Mutations in a minibinder against an archaeal DUF371 domain

A surface that mixes acidic and basic side chains poses a difficult chemical problem, because a charge that complements one residue may repel its neighbor, and every buried polar group needs a partner to replace the water it loses. The target here, a DUF371 domain-containing protein from Archaea, presented such a surface, built mostly from loops. All structures and effects on binding described below were calculated, and none was measured.

Target sequence: MGIEEILSKLGLHYEKINAEGHENIKATHKTTLEITKEDYLTPRGTCIIAVKADKSVGELSTHTKNLLRQSDNRVFLIICVDDELDIVEAHTSPRLILKSPTSLVIRKSDYVDDRTLAIKADKSAKDLKRHIIQKLRQKALLQAYVVITQKQIKSHLQKLYKNPSLTK

Starting sequence of the 69-residue binder: SEKLREELKNFAEDTFAGRKSGEPYLERFEKALEAGDKEEMAQTFKDYAKLKPEYYPPYLRVLEILRKM

Structure prediction before any mutation:
């Protein structure tokens, strides 16, 4: 059962973003995580985990943006690479601008700029599973799901989306 | 303080690093940070925001951090 089927069966609102890896991905930034529409990346771009995204934060639907601005919601960024999964939990905010035409950023801090999708995150780029990062350095495709809900769903989603390779 | 200097370094990396237009500005900012040159640190962000207006909020943020020093 794929992640979209699980999200739909759980009645969760989500928006999908398609992107790809890049040979220069390091994903070592201590406080942020970024997905960009651009195709250029050097190794110093340590917050960037994927390039050539088909949507920026500014291109999210009006409904998604409204949900992101409600303070009683949570954001779960689900990152899928092949059959492997990682999840970032963060907070919504009425302060979110959601206008960048080029990228989206999740932050551990409460700072907001045009790129910011969510704040007070539990993970930055350095906290993502390294074997996922290795696949992205080999230019694997990435699907990101921006899930917005009032419920704590992280461990439940991980159980439903089992991957035998994650246990090794 | 050392916390504020690390915050500035991380923020500049978040803003400039890895993107074609940002790389010269990262190098410029790093030199200013090493020199303790607050005016040049701020000017680096200001010049980038002139190039890419969506980066005006990062310029305002760096001014805010620098005021604490």
């Amino acid at each position: 059962m794929g992640i979209e089927e699980i999200l739909s069966k759980l009645g969760l609102h989500y928006e999908k973003i398609n992107a790809e890896g890049h040979e220069n991905i390091k994903a070592t930034h201590k406080t942020t995580l970024e997905i960009t529409k651009e195709d250029y990346l050097t190794p110093r771009g340590t917050c960037i985990i994927a390039v050539k995204a088909d949507k920026s934060v500014g291109e999210l639907s009006t409904h998604t943006k409204n949900l992101l601005r409600q303070s009683d919601n949570r954001v779960f960024l689900i990152i899928c690479v092949d059959d492997e999964l990682d999840i970032v939990e963060a907070h919504t905010s009425p302060r979110l601008i959601l206008k960048s035409p080029t990228s989206l950023v999740i932050r551990k801090s409460d700072y907001v700029d045009d790129r910011t999708l969510a704040i007070k995150a539990d993970k930055s780029a350095k906290d993502l599973k390294r074997h996922i990062i290795q696949k992205l350095r080999q230019k694997a495709l990435l699907q990101a799901y921006v899930v917005i809900t009032q419920k704590q769903i992280k461990s439940h989603l991980q159980k439903l989306y089992k991957n035998p390779s994650l246990t090794k | 303080s050392e916390k504020l200097r690390e915050e500035l370094k991380n923020f500049a990396e978040d803003t400039f690093a890895g993107r074609k237009s940002g790389e010269p500005y990262l190098e410029r900012f790093e030199k200013a940070l090493e020199a303790g040159d607050k005016e040049e640190m701020a000017q680096t962000f200001k010049d980038y925001a002139k190039l890419k207006p969506e980066y005006y909020p990062p310029y305002l943020r760096v001014l805010e951090i620098l005021r604490k020093m």

In the starting model, Asp14 in the binder's first helix formed salt bridges with target Arg107 and Arg115. The following loop and second helix met target Glu34, Tyr40, Thr42 and Arg44, while a later loop and the fourth helix lay against the target segment from Tyr111 to Arg115. Each variant was made from, and compared with, the best binder so far, called the baseline.

The first variant changed glutamate 13 to aspartate, glycine 18 to arginine and glutamate 54 to arginine. The predicted effect was strongly negative, and no reliable complex emerged. Binder Gly18 had made a backbone-to-backbone hydrogen bond with target Thr42, a close approach that may leave little room for arginine, although the three effects could not be separated.

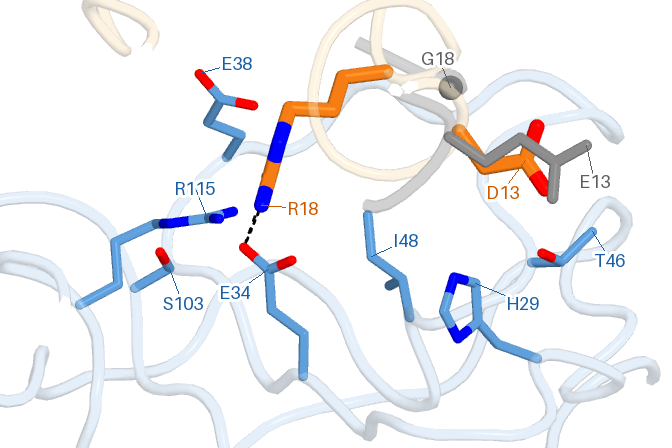
Glycine 18 to arginine and glutamate 13 to aspartate, with old side chains in gray, new ones in orange, and target residues including His29, Glu34 and Arg115 in blue. Throughout, dashed lines are the polar contacts of just the one model drawn; the discussion ignores those that don't recur across predictions.

Changing proline 57 to glycine in the fourth helix was predicted to be tolerated, without benefit. Binder positions 57 and 58 stopped packing against target Asp113, and binder Tyr55 left target Arg115. A new salt bridge from binder Glu6 to target Lys30 may have compensated.

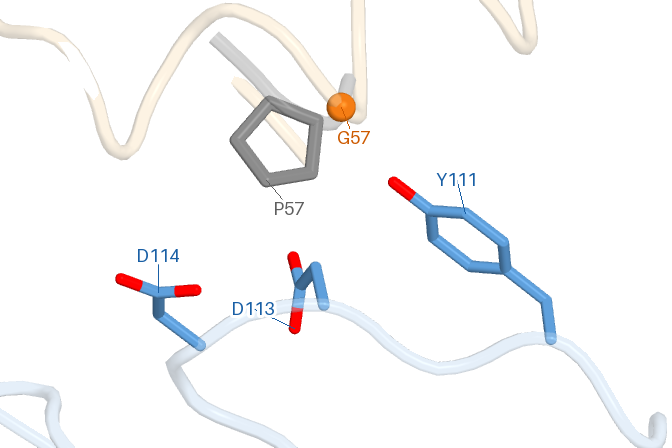
Proline 57 to glycine, with target Tyr111, Asp113 and Asp114.

Aspartate 14 to tryptophan, arginine 19 to histidine and glutamate 54 to alanine were together strongly disfavored by the calculation. The binder could not be placed with confidence, possibly because it had lost the charges that paired with target Arg107, Arg115 and Glu34.

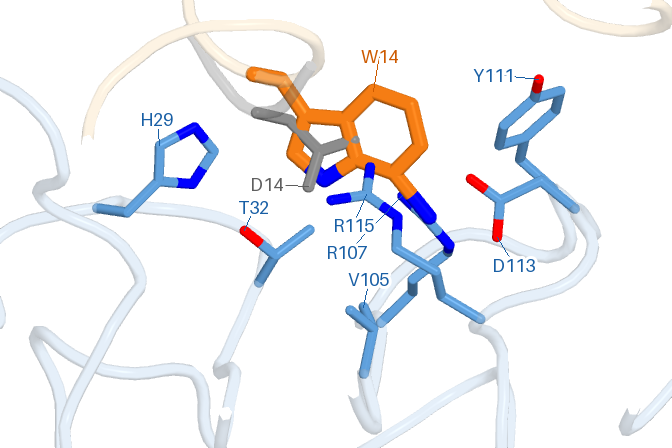
Aspartate 14 to tryptophan, with target Arg107, Asp113 and Arg115.

Combining aspartate 14 to tyrosine, glutamate 23 to isoleucine and glutamate 30 to isoleucine had a negative predicted effect. The tyrosine packed against the target and hydrogen-bonded to its Arg107, Asp113 and Arg115. The isoleucines, however, could replace neither the hydrogen bond from binder Glu23 to target Thr42 nor the salt bridge from binder Glu30 to target Arg44. These losses may have outweighed the ring's new contacts.

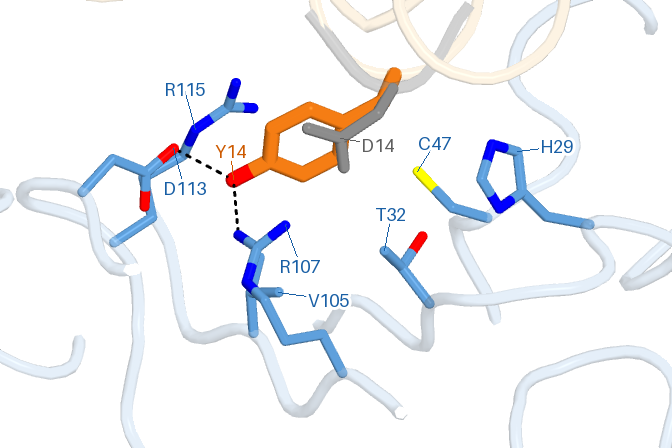
Aspartate 14 to tyrosine, with target Thr32, Val105, Arg107 and Arg115.

On its own, glutamate 23 to glutamine was predicted to be damaging. This second-helix position lost its hydrogen bond to target Thr42, and new contacts elsewhere did not make up for it. Since the two side chains are similar in size, the threonine probably preferred a charged acceptor.

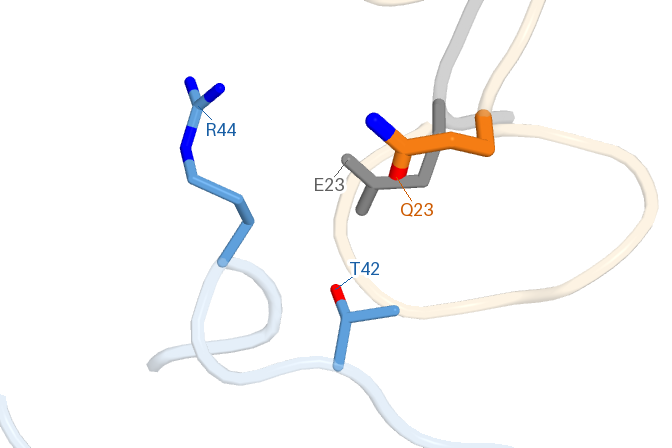
Glutamate 23 to glutamine, with target Thr42 and Arg44.

A variant carrying alanine 17 to leucine, glutamate 23 to asparagine and glutamate 30 to glutamine was heavily disfavored by the calculation and gave no dependable binding geometry. Binder Ala17 had rested against target Arg44, so crowding there may have compounded the removal of both carboxylates.

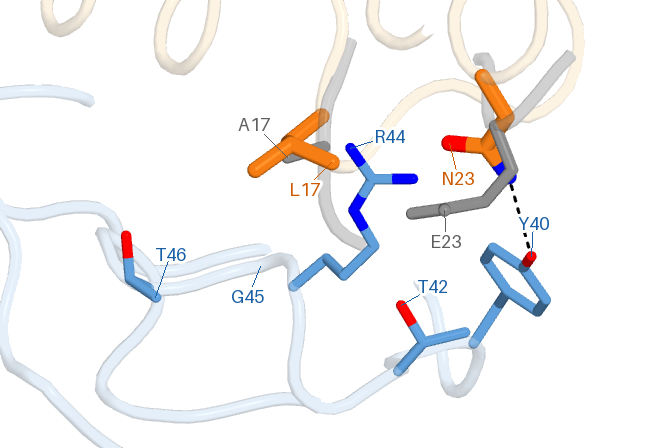
Alanine 17 to leucine and glutamate 23 to asparagine, with target Tyr40, Thr42 and Arg44.

For arginine 61 to histidine, the predicted effect was neutral. Both side chains lay against target Tyr111, suggesting that this fourth-helix contact did not need arginine's length or charge. The starting design remained the baseline.

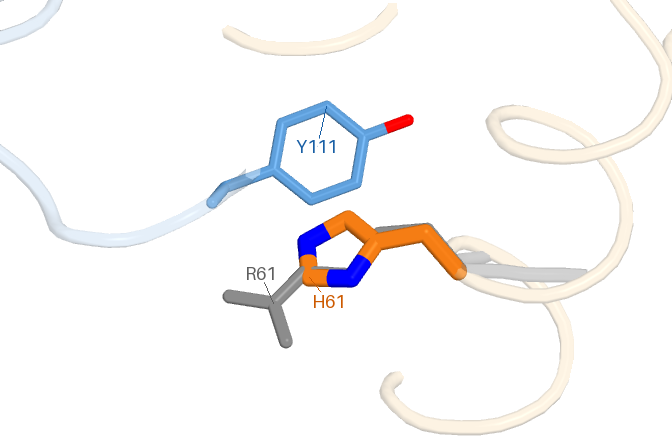
Arginine 61 to histidine, with target Tyr111.

Mutation of asparagine 10 to aspartate in the first helix was predicted to be advantageous. The residue kept its backbone hydrogen bond with target His29 and added hydrogen bonds to target His29 and Thr31, plausibly because a carboxylate is a stronger acceptor than an amide. This variant became the baseline.

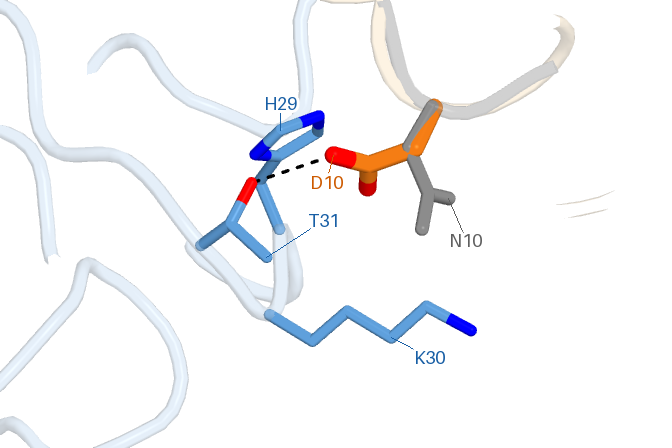
Asparagine 10 to aspartate, with target His29, Lys30 and Thr31.

Proline 58 to alanine left the prediction about the same and was not retained. Packing against target Asp113 gave way to a backbone hydrogen bond with target Tyr111. The bond between binder Gly18 and target Thr42 also disappeared, so its loss was evidently not always costly.

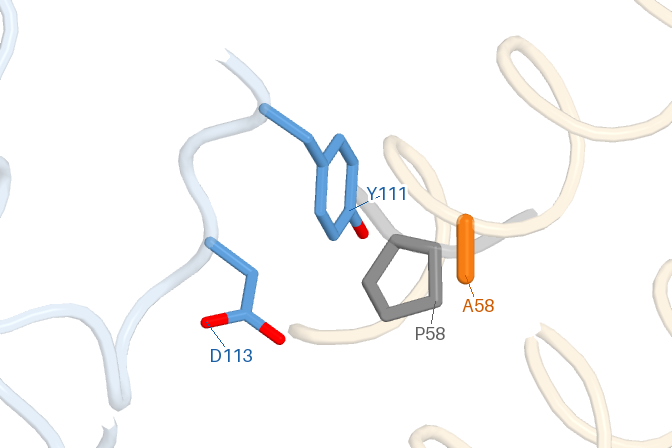
Proline 58 to alanine, with target Tyr111 and Asp113.

The loop mutation arginine 19 to lysine was predicted to be tolerated, leaving the baseline unchanged. Lysine preserved the salt bridge to target Glu34 and stayed near the like charge of target Arg115. Either basic side chain appeared to serve.

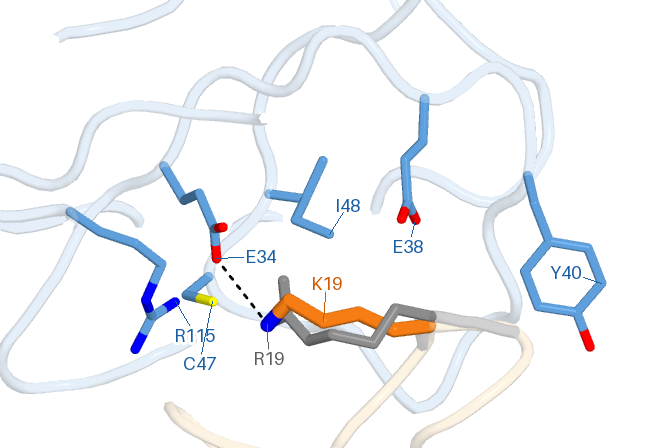
Arginine 19 to lysine, with target Glu34, Glu38 and Arg115.

Together, glutamate 13 to asparagine, glutamate 23 to glutamine and glutamate 54 to valine were disfavored by the calculation. The asparagine hydrogen-bonded to target Thr46 and the backbone of target Arg44, and the valine maintained contact with target Asp114. However, binder positions 18 and 23 lost their bonds to target Thr42, and binder Asp10 lost its added hydrogen bonds. The glutamine, already unfavorable alone, probably contributed.

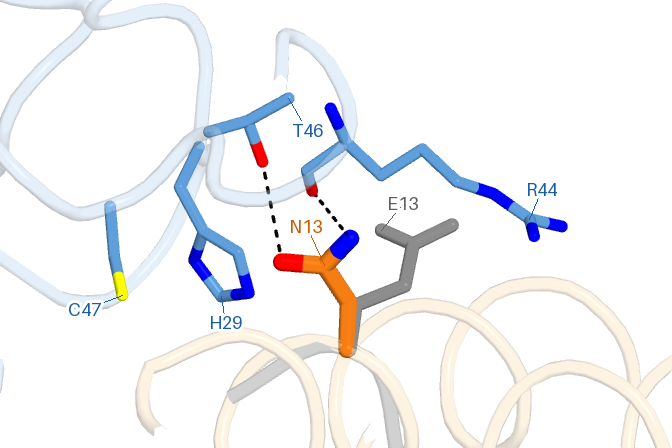
Glutamate 13 to asparagine, with target His29, Arg44 and Thr46.

Shortening glutamate 30 to aspartate had a negative predicted effect. The salt bridge to target Arg44 survived, but binder Asp10 lost its added bonds to target His29 and Thr31. Reaching the arginine with a shorter side chain may have shifted the binder.

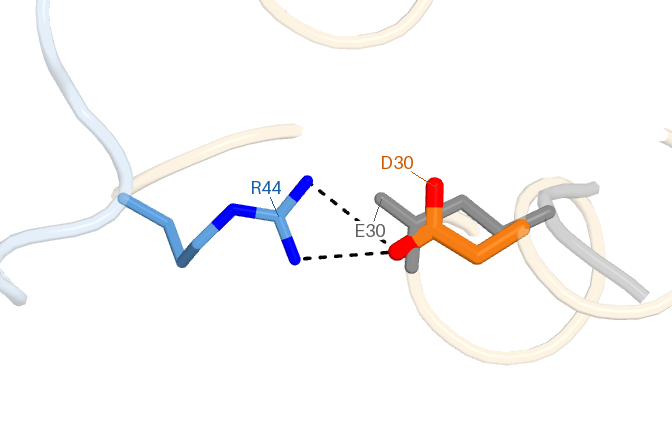
Glutamate 30 to aspartate, with target Arg44.

Glutamate 54 to aspartate was predicted to be damaging. Both versions of this loop residue packed against target Asp114, and the contacts did not explain the difference.

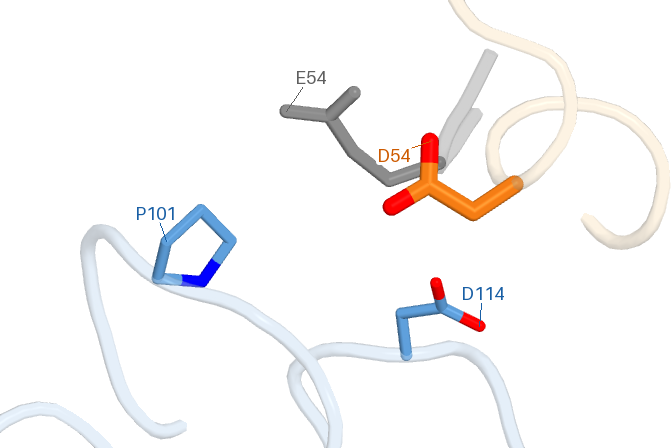
Glutamate 54 to aspartate, with target Pro101 and Asp114.

With arginine 19 to alanine, glutamate 23 to arginine and glutamate 30 to glutamine, the predicted effect was strongly negative. The new arginine hydrogen-bonded to target Tyr40, but the salt bridges to target Glu34 and Arg44 were gone, as were the added bonds of binder Asp10. The tyrosine contact was apparently a poor substitute.

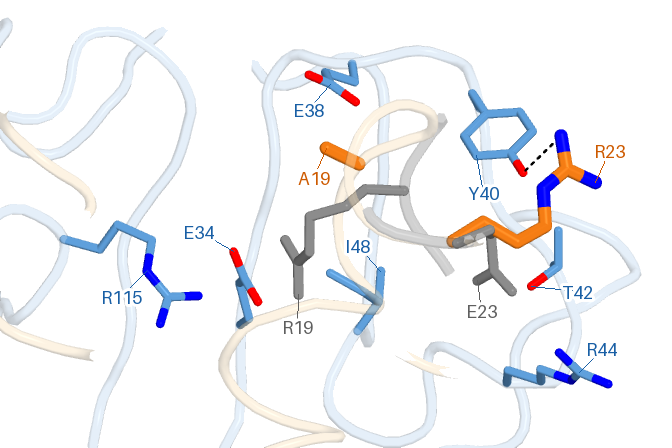
Arginine 19 to alanine and glutamate 23 to arginine, with target Glu34, Tyr40 and Thr42.

The combination of aspartate 14 to lysine, proline 57 to glycine and arginine 61 to histidine was favored by the calculation and became the baseline. Binder position 14 gave up its salt bridges but no longer held a negative charge near target Glu34 and Asp113. The lysine instead packed against target His29, despite the nearby positive charge of target Arg107. The glycine only grazed target Tyr111, while the histidine stayed against it. Elsewhere, binder Glu13 gained a salt bridge to target Arg44 and binder Glu54 reached target Ser100, although binder Asp10 lost some hydrogen bonding. The mutations at 57 and 61 had each been neutral in the starting design, which hinted at a role for the lysine, but no variant isolated it.

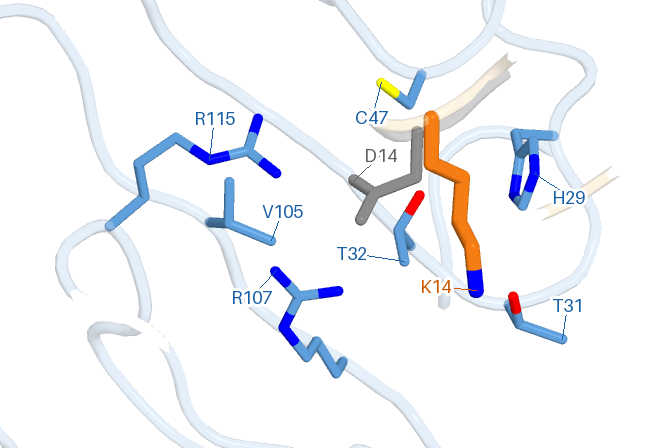
Aspartate 14 to lysine, with target His29, Arg107 and Arg115.

Alanine 17 to serine was predicted to be severely damaging. The serine remained against target Arg44 and added a hydrogen bond to its backbone, but that arginine's salt bridge with binder Glu13 was lost. The hydroxyl may have disturbed a snug fit better suited to a methyl group.

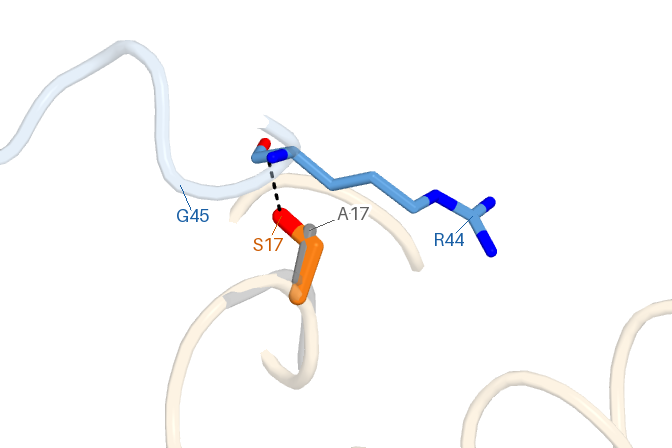
Alanine 17 to serine, with target Arg44 and Gly45.

Changing alanine 12 to glutamine was disfavored by the calculation. The alanine had made no consistent target contact, and the glutamine only brushed target Arg44. Despite gains elsewhere, binder Glu13 and Glu23 lost their links to target Arg44 and Thr42, respectively, suggesting an indirect disturbance.

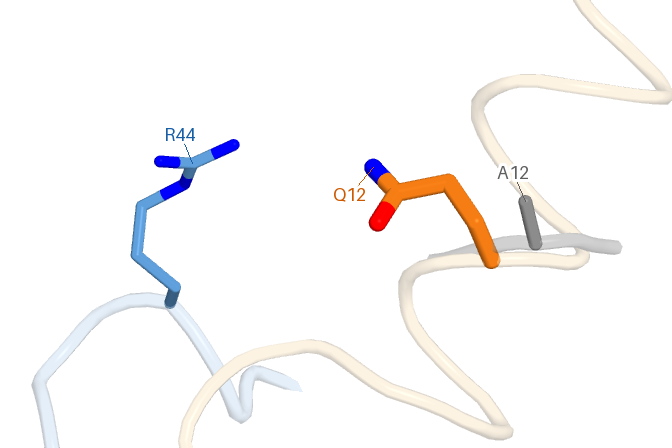
Alanine 12 to glutamine, with target Arg44.

Lysine 14 to proline, leucine 26 to methionine and proline 58 to phenylalanine jointly had a large negative predicted effect. The phenylalanine spread across target Tyr111, Asp113 and Arg115, but target Arg44 lost both the leucine's packing and its salt bridge with binder Glu13. Proline, which lacks a backbone amide hydrogen, may also have strained the first helix.

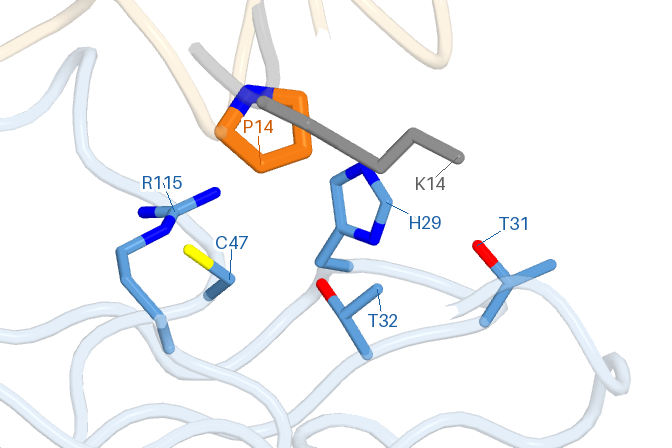
Lysine 14 to proline, with target His29, Thr32 and Arg115.

A variant with glutamate 13 to tyrosine, arginine 19 to tyrosine and glutamate 23 to arginine was predicted to be highly damaging, and its placement on the target was uncertain. The replaced side chains had bonded to target Arg44, Glu34 and Thr42, respectively, so too much polar pairing was probably removed at once.

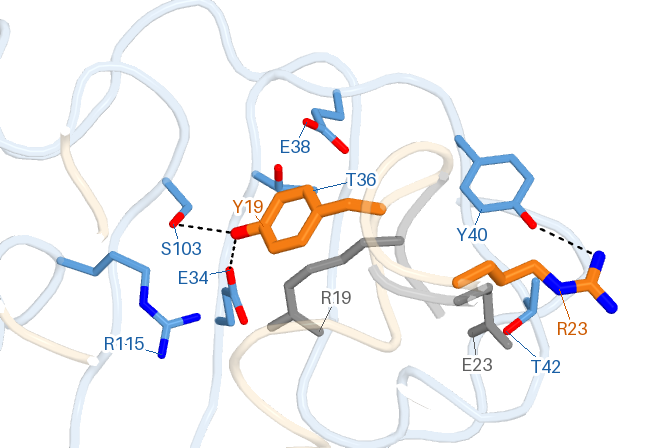
Arginine 19 to tyrosine and glutamate 23 to arginine, with target Glu34, Tyr40 and Thr42.

The best design thus carried asparagine 10 to aspartate, aspartate 14 to lysine, proline 57 to glycine and arginine 61 to histidine. The calculation strongly favored it over the starting design, and its interface was modelled with confidence.

Final sequence: SEKLREELKDFAEKTFAGRKSGEPYLERFEKALEAGDKEEMAQTFKDYAKLKPEYYGPYLHVLEILRKM

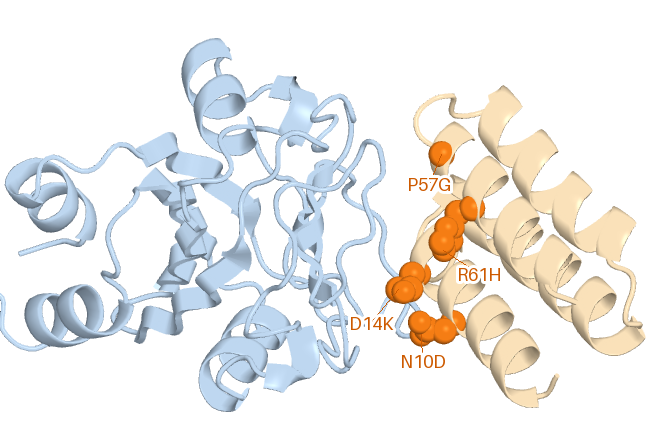
The final complex, with the target in pale blue, the binder in pale orange and the side chains that differ from the start as orange spheres.

Overall, the predictions favored a binder that surrounded target Arg44 with glutamates at positions 13 and 30, a small nonpolar alanine at 17 and leucine at 26, while holding target Thr42 through the backbone of binder Gly18 and the carboxylate of binder Glu23. They also favored aspartate at 10 facing target His29, a basic residue at 19 facing target Glu34, and glutamate over aspartate at 54. Lysine at 14 was favored in combination with glycine at 57 and histidine at 61, and positions 57, 58 and 61 each tolerated the single substitution tried. The changes to avoid were neutralizing binder Glu23, shortening the acids at 30 or 54, placing serine at 17 or glutamine at 12, and replacing several of the charged residues at 13, 19, 23 and 30 together.